The binder covered a patch of the target where a largely hydrophobic helical face met several loops and a cluster of basic side chains. The target was annotated as an NAD/FAD-utilizing enzyme apparently involved in cell division, and the sequence may represent one domain of it.

Target sequence: MEKSAHPGGMTRARPAWQALLAACCVFWSALSFAANDAATLRDRYQSLAVQLQHNPFRRPLYLESSEANSTLKGDIYAVVDYPFSVVSGKLSDPAQGPANWCAVLILHLNTKYCHASAGDSGAVLDVNIGRKIEQKLADTYRVQFHYRVASSTPDYFQVDLSADTGPMSTKDYHIALEAVPVDDTHTFLHLTYSYGFGTIGRVAMKTYLATIGRDKVGFTTAGNALSVRPDYIGGVRGLLERNTMRYYLAIDAYLATLGKSPDQRFARWFDATEQYPLQLHELDRQDYLQMKSKEYQRQQVQR

Starting binder, a 69-residue minibinder: SSVKERMKREMKEAVELIGEIADLEKEIRRLAKEGNPKDAKRIRELAKQAARLSIKLEPILPELFDYID

Modelled complex:
């Protein structure tokens, strides 16, 4: 009820209208923040028009990465061939989203098990991270991601997965996905993948990448990205770019195989990673599919 | 005992080995720059020590980084 409600009595009436004004300001700020995020993402879509059409990925995709102190961040902007309502309905739904994210994460070579459940503070994903080989779950590193729908409207969503710790003393994991519609059949996605590591982990990681991992590269180049021999980035940014791409390809493979068998989904992901064999090749096709078939069956026994 | 605790122990061991190898290599470079022929045996002994530590380090890093790379 909006009256020019000036308080009766100077001392007693002020707290009530101040609380109302504060609530209105908080509400307007929240709406303004969500609208600003959607508008910012639409502006990014427009600014990337050339890169989405002309790039070495052979997909409408743009990738960037950064290292700040001991935090690594990768960003992928991409167009997928699915309506926004489908993408949002699968990946930002409070009830179904966590289980659907498990169907995304299990595609990755290092994910050995994923189970979604309702926790006291919201939905969680219990994820077993291992090596690129068959392993008992007892020999894997357990990570708990907290699932949060930061925003979900008819024309924008943001979902966050976060975990405090990971393998190798890594920490502060964030997987964030936001999206806006492009048209009735296409969606623009922004995937962020980031984590940090301490001084000890940084030393070990840089030594690994300078020695045994020295030939491992990412996608960023110093020269012409379309040349016959691009000069790809290595080091910690290369590592981060490889994994950011693996997560993006998992999201795309999941969306491409809605209503299809788990085996078709694993095959789709594997075949997508093989489009970038210099960066992403780890196993041959038969070994990957056999390993994942066993891991998926283990997951279905609800252990 | 747990995978988390094993990784912490192995990471600490890897970083200690890296440091020891770096110290040995620094001393080798210092002696080589001075160029005293009497140091040739000492340089060979330091190089053997660095090689033994590198052999201990070699299996640790790839196994650990297979989890995240």
């Amino acid at each position: 009820m909006e009256k020019s409600a000036h308080p009766g009595g100077m001392t007693r009436a002020r707290p009530a209208w101040q609380a109302l004004l504060a609530a209105c300001c908080v509400f307007w700020s929240a709406l303004s923040f969500a609208a600003n995020d959607a508008a910012t993402l639409r502006d990014r879509y427009q600014s990337l028009a050339v890169q989405l059409q002309h790039n070495p990925f052979r997909r409408p995709l743009y990738l960037e990465s950064s290292e700040a102190n001991s935090t690594l961040k990768g960003d992928i902007y991409a167009v997928v061939d699915y309506p926004f309502s489908v993408v949002s309905g699968k990946l930002s739904d409070p009830a179904q989203g966590p289980a659907n994210w498990c169907a995304v994460l299990i595609l990755h070579l290092n994910t050995k098990y994923c189970h979604a459940s309702a926790g006291d503070s919201g939905a969680v994903l219990d994820v077993n991270i291992g090596r690129k080989i068959e392993q008992k779950l007892a020999d894997t590193y357990r990570v708990q991601f907290h699932y949060r729908v930061a925003s979900s409207t008819p024309d924008y969503f943001q979902v966050d997965l976060s975990a405090d710790t990971g393998p190798m003393s890594t920490k502060d994991y964030h997987i964030a996905l936001e999206a806006v519609p492009v048209d009735d059949t296409h969606t623009f996605l922004h995937l962020t993948y980031s984590y940090g590591f301490g001084t000890i982990g940084r030393v070990a990681m840089k030594t690994y990448l300078a020695t045994i991992g020295r030939d491992k590269v990412g996608f960023t180049t110093a020269g012409n990205a379309l040349s016959v021999r691009p000069d790809y980035i290595g080091g910690v940014r290369g590592l981060l770019e490889r994994n950011t791409m693996r997560y993006y390809l998992a999201i795309d493979a999941y969306l491409a195989t809605l209503g299809k068998s788990p085996d078709q989904r694993f095959a789709r992901w594997f075949d997508a990673t093989e489009q970038y064999p210099l960066q992403l090749h780890e196993l041959d096709r038969q070994d990957y599919l056999q390993m994942k078939s066993k891991e998926y069956q283990r997951q279905q026994v609800q252990r | 005992s747990s995978v988390k605790e094993r990784m912490k122990r192995e990471m600490k061991e890897a970083v200690e080995l890296i440091g020891e190898i770096a110290d040995l290599e620094k001393e080798i470079r210092r002696l080589a720059k001075e160029g005293n022929p009497k140091d040739a045996k000492r340089i060979r002994e330091l190089a053997k020590q660095a090689a033994r530590l590198s052999i201990k380090l070699e299996p640790i890093l790839p196994e650990l980084f297979d989890y995240i790379d």

None of these binders was made or assayed; all structures and binding effects were computed predictions.

Below, residues numbered up to 69 belong to the binder and those above 100 to the target. The binder's first helix ran from target Y141 across I200, V203 and T207. Its second helix lay against M168 and Y208, and the terminal D69 reached K216 and R242. Each variant was built on, and compared with, the incumbent, the best design at that point.

Variant: S1M+Y67I; predicted classification: strongly affinity-reducing. Position 1 had no stable target contact in either form. Y67 had rested against I129, G130, R131 and P167 and hydrogen-bonded to Q135 and the D139 backbone. Isoleucine, smaller and lacking a hydroxyl, kept only G130 and P167 while adding a backbone hydrogen bond to N110. The contacts did not establish which substitution was responsible.

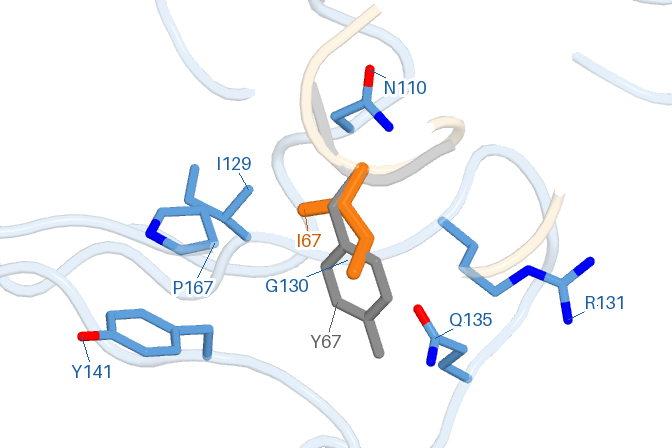
Y67I near target N110, G130, Q135 and P167, with the old side chain gray, the new one orange and target residues blue. Only one of the repeated predictions is pictured each time, with dashes for its possible hydrogen bonds; the text counts only contacts that most of the models share.

Predicted binding by the M11L+I18H+F65I+D69Y variant trailed that of the incumbent. L11 exchanged A204 for G201, H18 left V203 but hydrogen-bonded to T207, and I65 lost A204. Y69 moved in among I129, F145 and Y173, giving up aspartate's salt bridges to K216 and R242. The new aromatic packing may have been poor compensation for the charge, although the other substitutions could also have contributed.

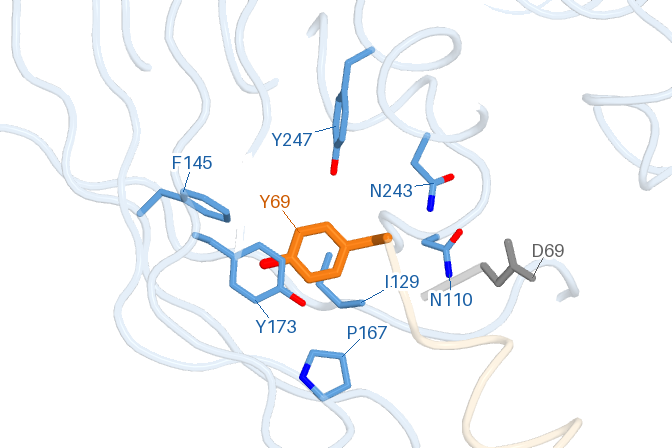
D69Y with target I129, F145 and Y173, the old binder overlaid on the new pose.

E63Q+L64M+Y67E+I68A was computed against the incumbent, and the outcome was sharply negative for binding. No reliable pose emerged, so the new contacts were unknown. The substitutions removed an acid beside R131, trimmed I68 where it had met P167 and M168, and put a charge in place of the Y67 ring. Lost hydrophobic coverage was a plausible cost.

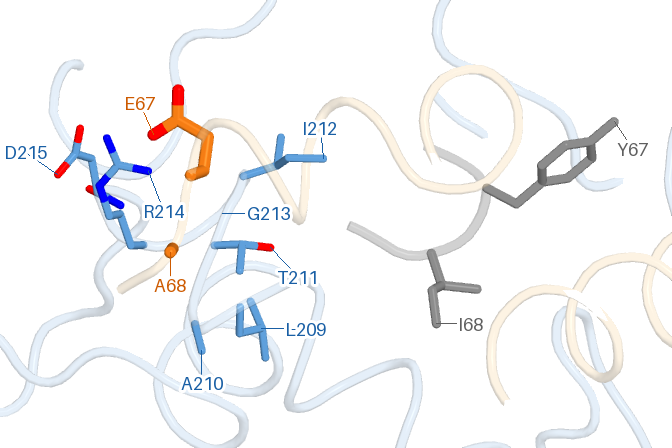
The Y67E+I68A substitutions, with the variant overlaid on the earlier pose and target L209 through D215 drawn.

Modeled engagement of the target by the M11I+I18S+Y67M+I68W variant waned greatly. The binder could not be placed with confidence. Serine offered little to replace I18 against V203 and T207, and tryptophan may have been too bulky for the site beside P167 and M168.

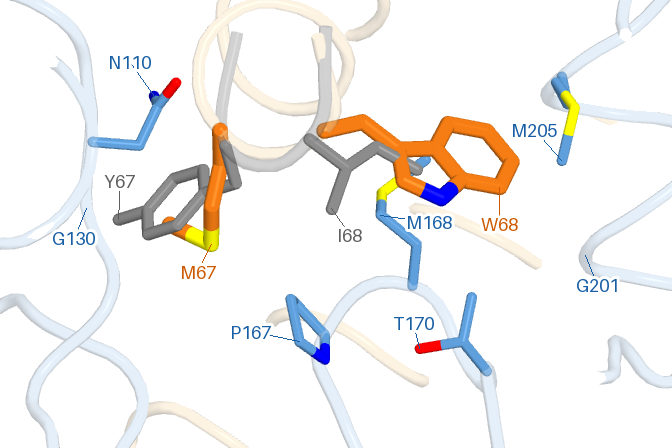
I68W and Y67M near target N110, P167, M168 and M205.

Modeling suggested that, upon E25D+Y67I, the binder lost much of its affinity for the target. Its placement was again uncertain. E25 had made no lasting target contact, while Y67I removed the ring and hydroxyl that had engaged the loop around R131. Aspartate favors helices less than glutamate does, but the cause remained unresolved.

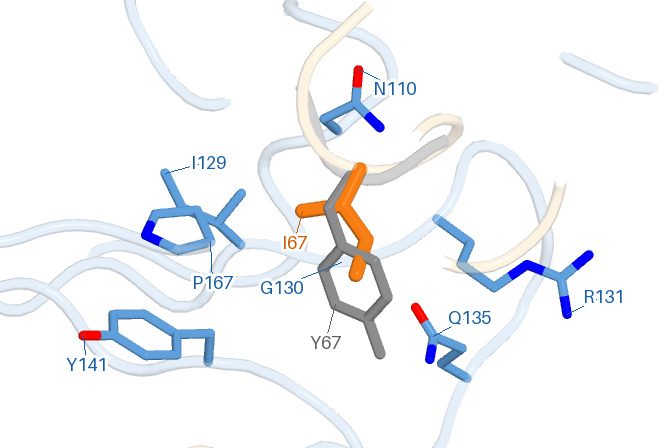
Y67I beside target I129, G130, R131 and Q135.

Variant: M7L+E58T+I68T+D69N; predicted classification: strongly affinity-reducing. L7 traded Y141 and P167 for M168, and T58 settled against I212. T68 and N69 merely grazed the target, losing the backbone hydrogen bond from position 68 to N243 and the salt bridges from position 69. Asparagine is about the size of aspartate but neutral, again suggesting that terminal charge mattered.

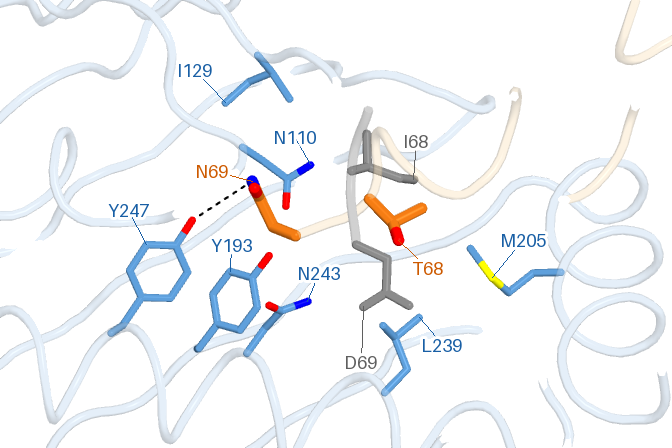
D69N and I68T with target N110, L239 and N243, the old binder overlaid on the new pose.

Predicted binding by the K8R+V15A+L61V+Y67H variant fell far behind that of the incumbent. There was no trustworthy complex to inspect. K8 had lacked a steady partner, but V15 had covered I200 and V203, and L61 had covered T207 and Y208. Shortening both probably thinned the contact with the target helix; the effect of H67 could not be separated.

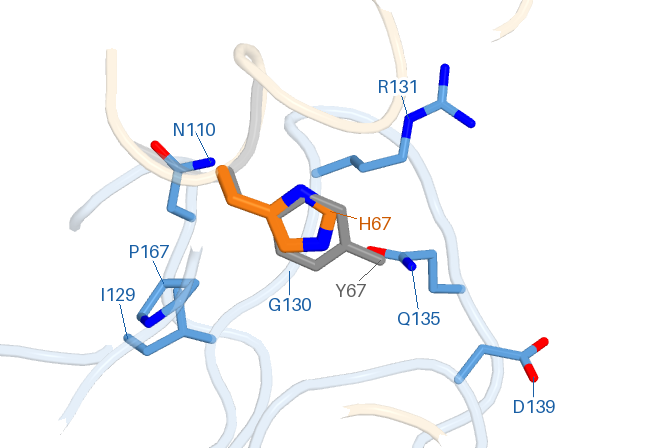
Y67H near target R131, Q135, D139 and P167.

For P62K+Y67I, the computed outcome was positive for binding, and this variant became the incumbent. I67 again sat against G130 and P167, with a backbone hydrogen bond to N110. K62 only brushed I212, which proline had contacted more fully, and E58 now lay against it. Because Y67I had fared badly with other partners, P62K was the likelier source of the gain, perhaps by relieving proline's strain on the second helix. It was never tried alone.

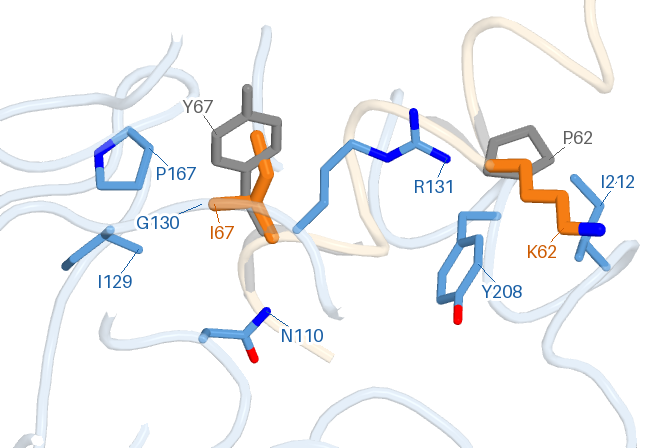
Y67I and P62K with target N110, G130, P167 and I212.

Predicted engagement of the target by the K4E+V15I+A50V+E58D variant intensified, and all four substitutions were carried forward. In the incumbent, V15 had scarcely reached I200; the larger isoleucine met both I200 and V203. E4 stayed on Y141, D58 stayed on I212, and position 50 remained out of steady contact. Better filling of the hydrophobic face was the most visible explanation, though no variant isolated it.

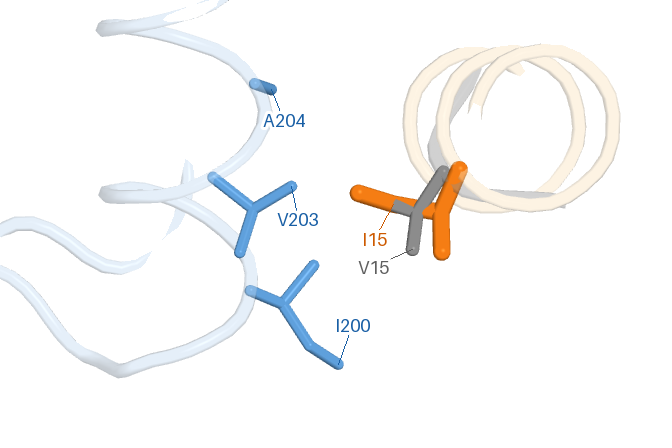
V15I beside target I200, V203 and A204.

Modeling suggested that M11L+D69M cost the binder a great deal of affinity. L11 again exchanged A204 for G201. M69, like tyrosine before it, turned toward I129, F145 and Y173 and abandoned the salt bridges. This fitted a preference for an acidic terminus, with the caveat that M11L had accompanied both hydrophobic replacements.

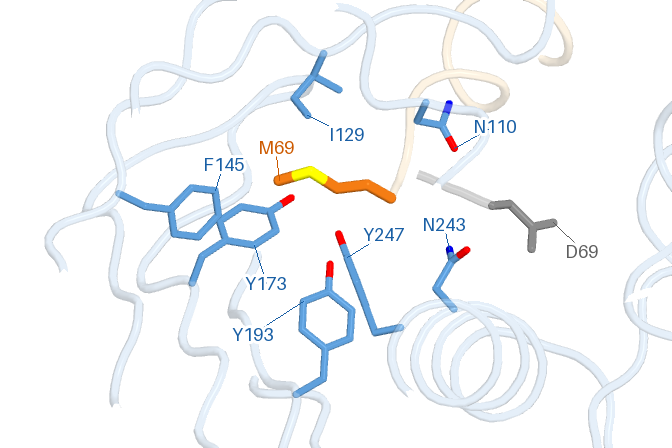
D69M with target I129, F145, Y173 and Y193, the old binder overlaid on the new pose.

Variant: D58I+F65L+D66F+I67V; predicted classification: strongly affinity-reducing. The modeled placement was unreliable. D66 had formed salt bridges with R131 and K132, which phenylalanine cannot do, and F65 had spanned M168, A204, M205 and Y208, a broad site for leucine to fill. Either could have outweighed the substitutions beside I212 and P167.

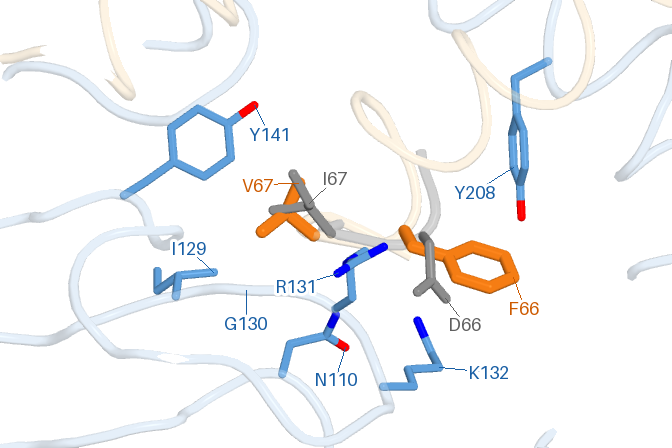
D66F and I67V near target N110, G130, R131 and K132.

Predicted binding by the V3I+L64F variant trailed that of the incumbent. I3 kept D139 but lost T140, and F64 still met only M168. Nearby, M7 slipped off P167, while I67 reached Y141 and I68 reached P167. The extra bulk seemed to reshuffle the packing, but the contacts did not clearly explain the decline.

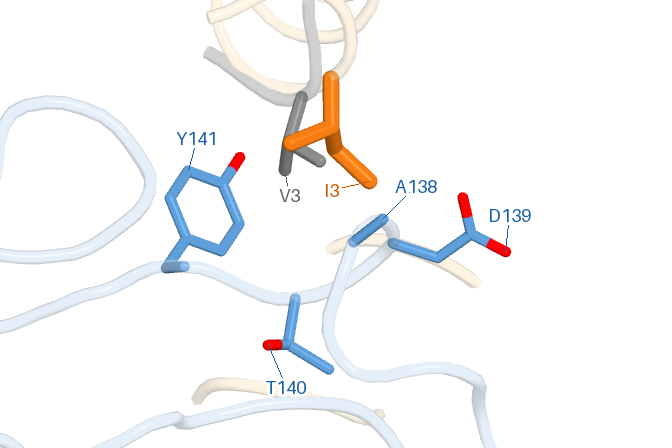
V3I beside target A138, D139, T140 and Y141.

The computed outcome for E4M+M11A+L57I+L61Y was strongly negative for binding. No dependable pose was obtained. Alanine was unlikely to bridge M168, I200 and A204 as M11 had, and tyrosine may have crowded the L61 site at T207 and Y208. The other substitutions altered an edge contact with Y141 and a faint one with T207.

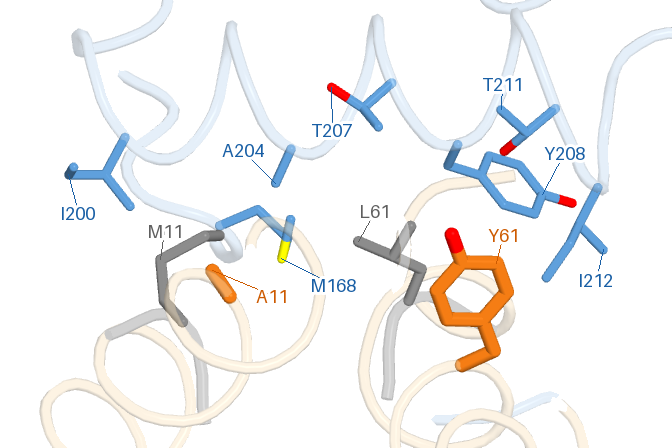
L61Y and M11A with target M168, I200, A204, T207 and Y208.

Modeled engagement of the target by the E63Q+L64W+F65T+D66H variant waned steeply. New contacts could not be assigned with confidence. The acids facing R131 were gone, a bulky tryptophan replaced leucine at M168, and a small polar threonine replaced the F65 ring. Charge pairing and hydrophobic fit probably both suffered.

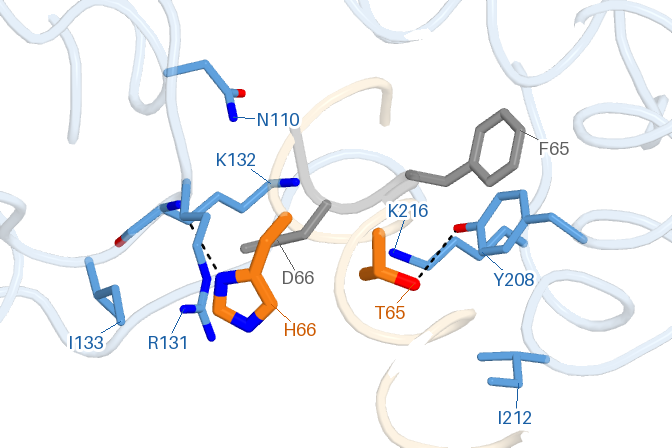
D66H and F65T near target R131, K132 and Y208.

Modeling suggested that, upon M7Q+K8P+E16R+I67Y, the binder roughly retained its affinity, and the incumbent stayed. Y67 recovered its original contacts, including the hydrogen bonds to Q135 and the D139 backbone. Q7 traded packing against Y141 and P167 for a hydrogen bond to the M168 backbone, and E4 formed a salt bridge with R142. Positions 8 and 16 had no steady target contacts. Gains and losses may have canceled.

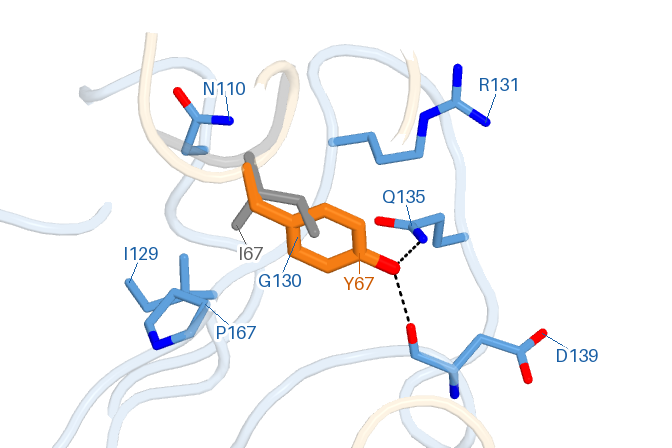
I67Y with target I129, R131, Q135 and D139.

Variant: I15M+E16R; predicted classification: affinity-neutral, so neither substitution was kept. M15 added A204 to the I200 and V203 contacts of isoleucine, but I18 lost V203. Position 16 stayed clear of the target. The longer side chain appeared to redistribute hydrophobic contact without a net benefit.

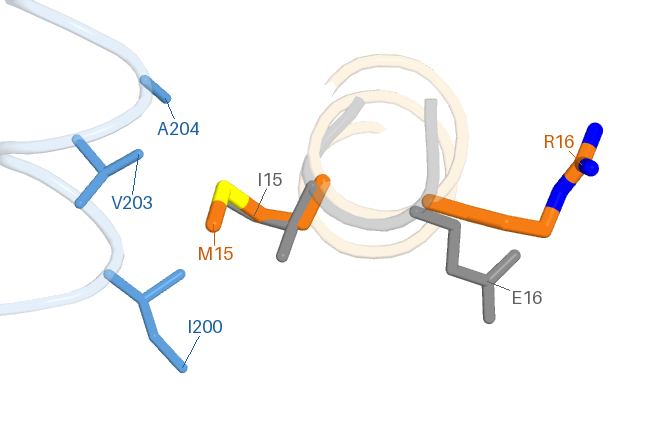
I15M and E16R, with target I200, V203 and A204 drawn.

The best design overall carried K4E+V15I+A50V+E58D+P62K+Y67I. It was predicted to bind better than the start, and its interface was modeled with confidence.

Final binder: SSVEERMKREMKEAIELIGEIADLEKEIRRLAKEGNPKDAKRIRELAKQVARLSIKLDPILKELFDIID

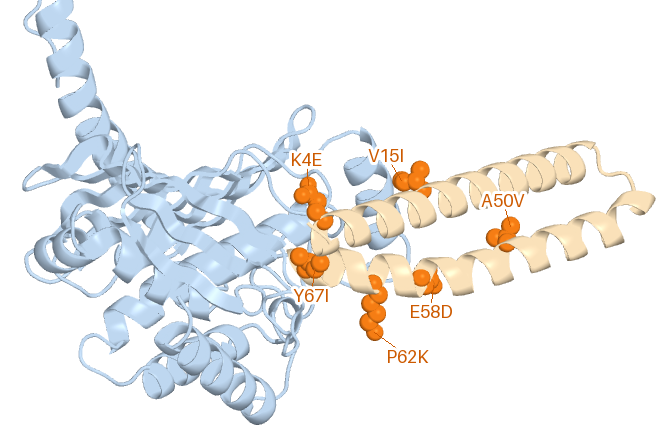
The final complex, with the target pale blue, the binder pale orange and side chains that differ from the start as orange spheres.

Because substitutions always came in groups, preferences at single positions remained inferences. The predictions favored a continuous hydrophobic surface against target M168 and the helix from I200 to Y208: methionine at binder position 11, isoleucine or methionine at 15, isoleucine at 18 and 68, leucine at 61 and 64, and phenylalanine at 65. They also favored acidic side chains at the binder's end, with D66 facing R131 and K132, and D69 facing K216 and R242. Position 67 accommodated tyrosine or, alongside K62, isoleucine, and the best designs had lysine in place of the helical proline at 62. The predictions disfavored variants that removed those terminal charges, shrank the central hydrophobic side chains, or introduced large aromatics at 61, 64 or 68.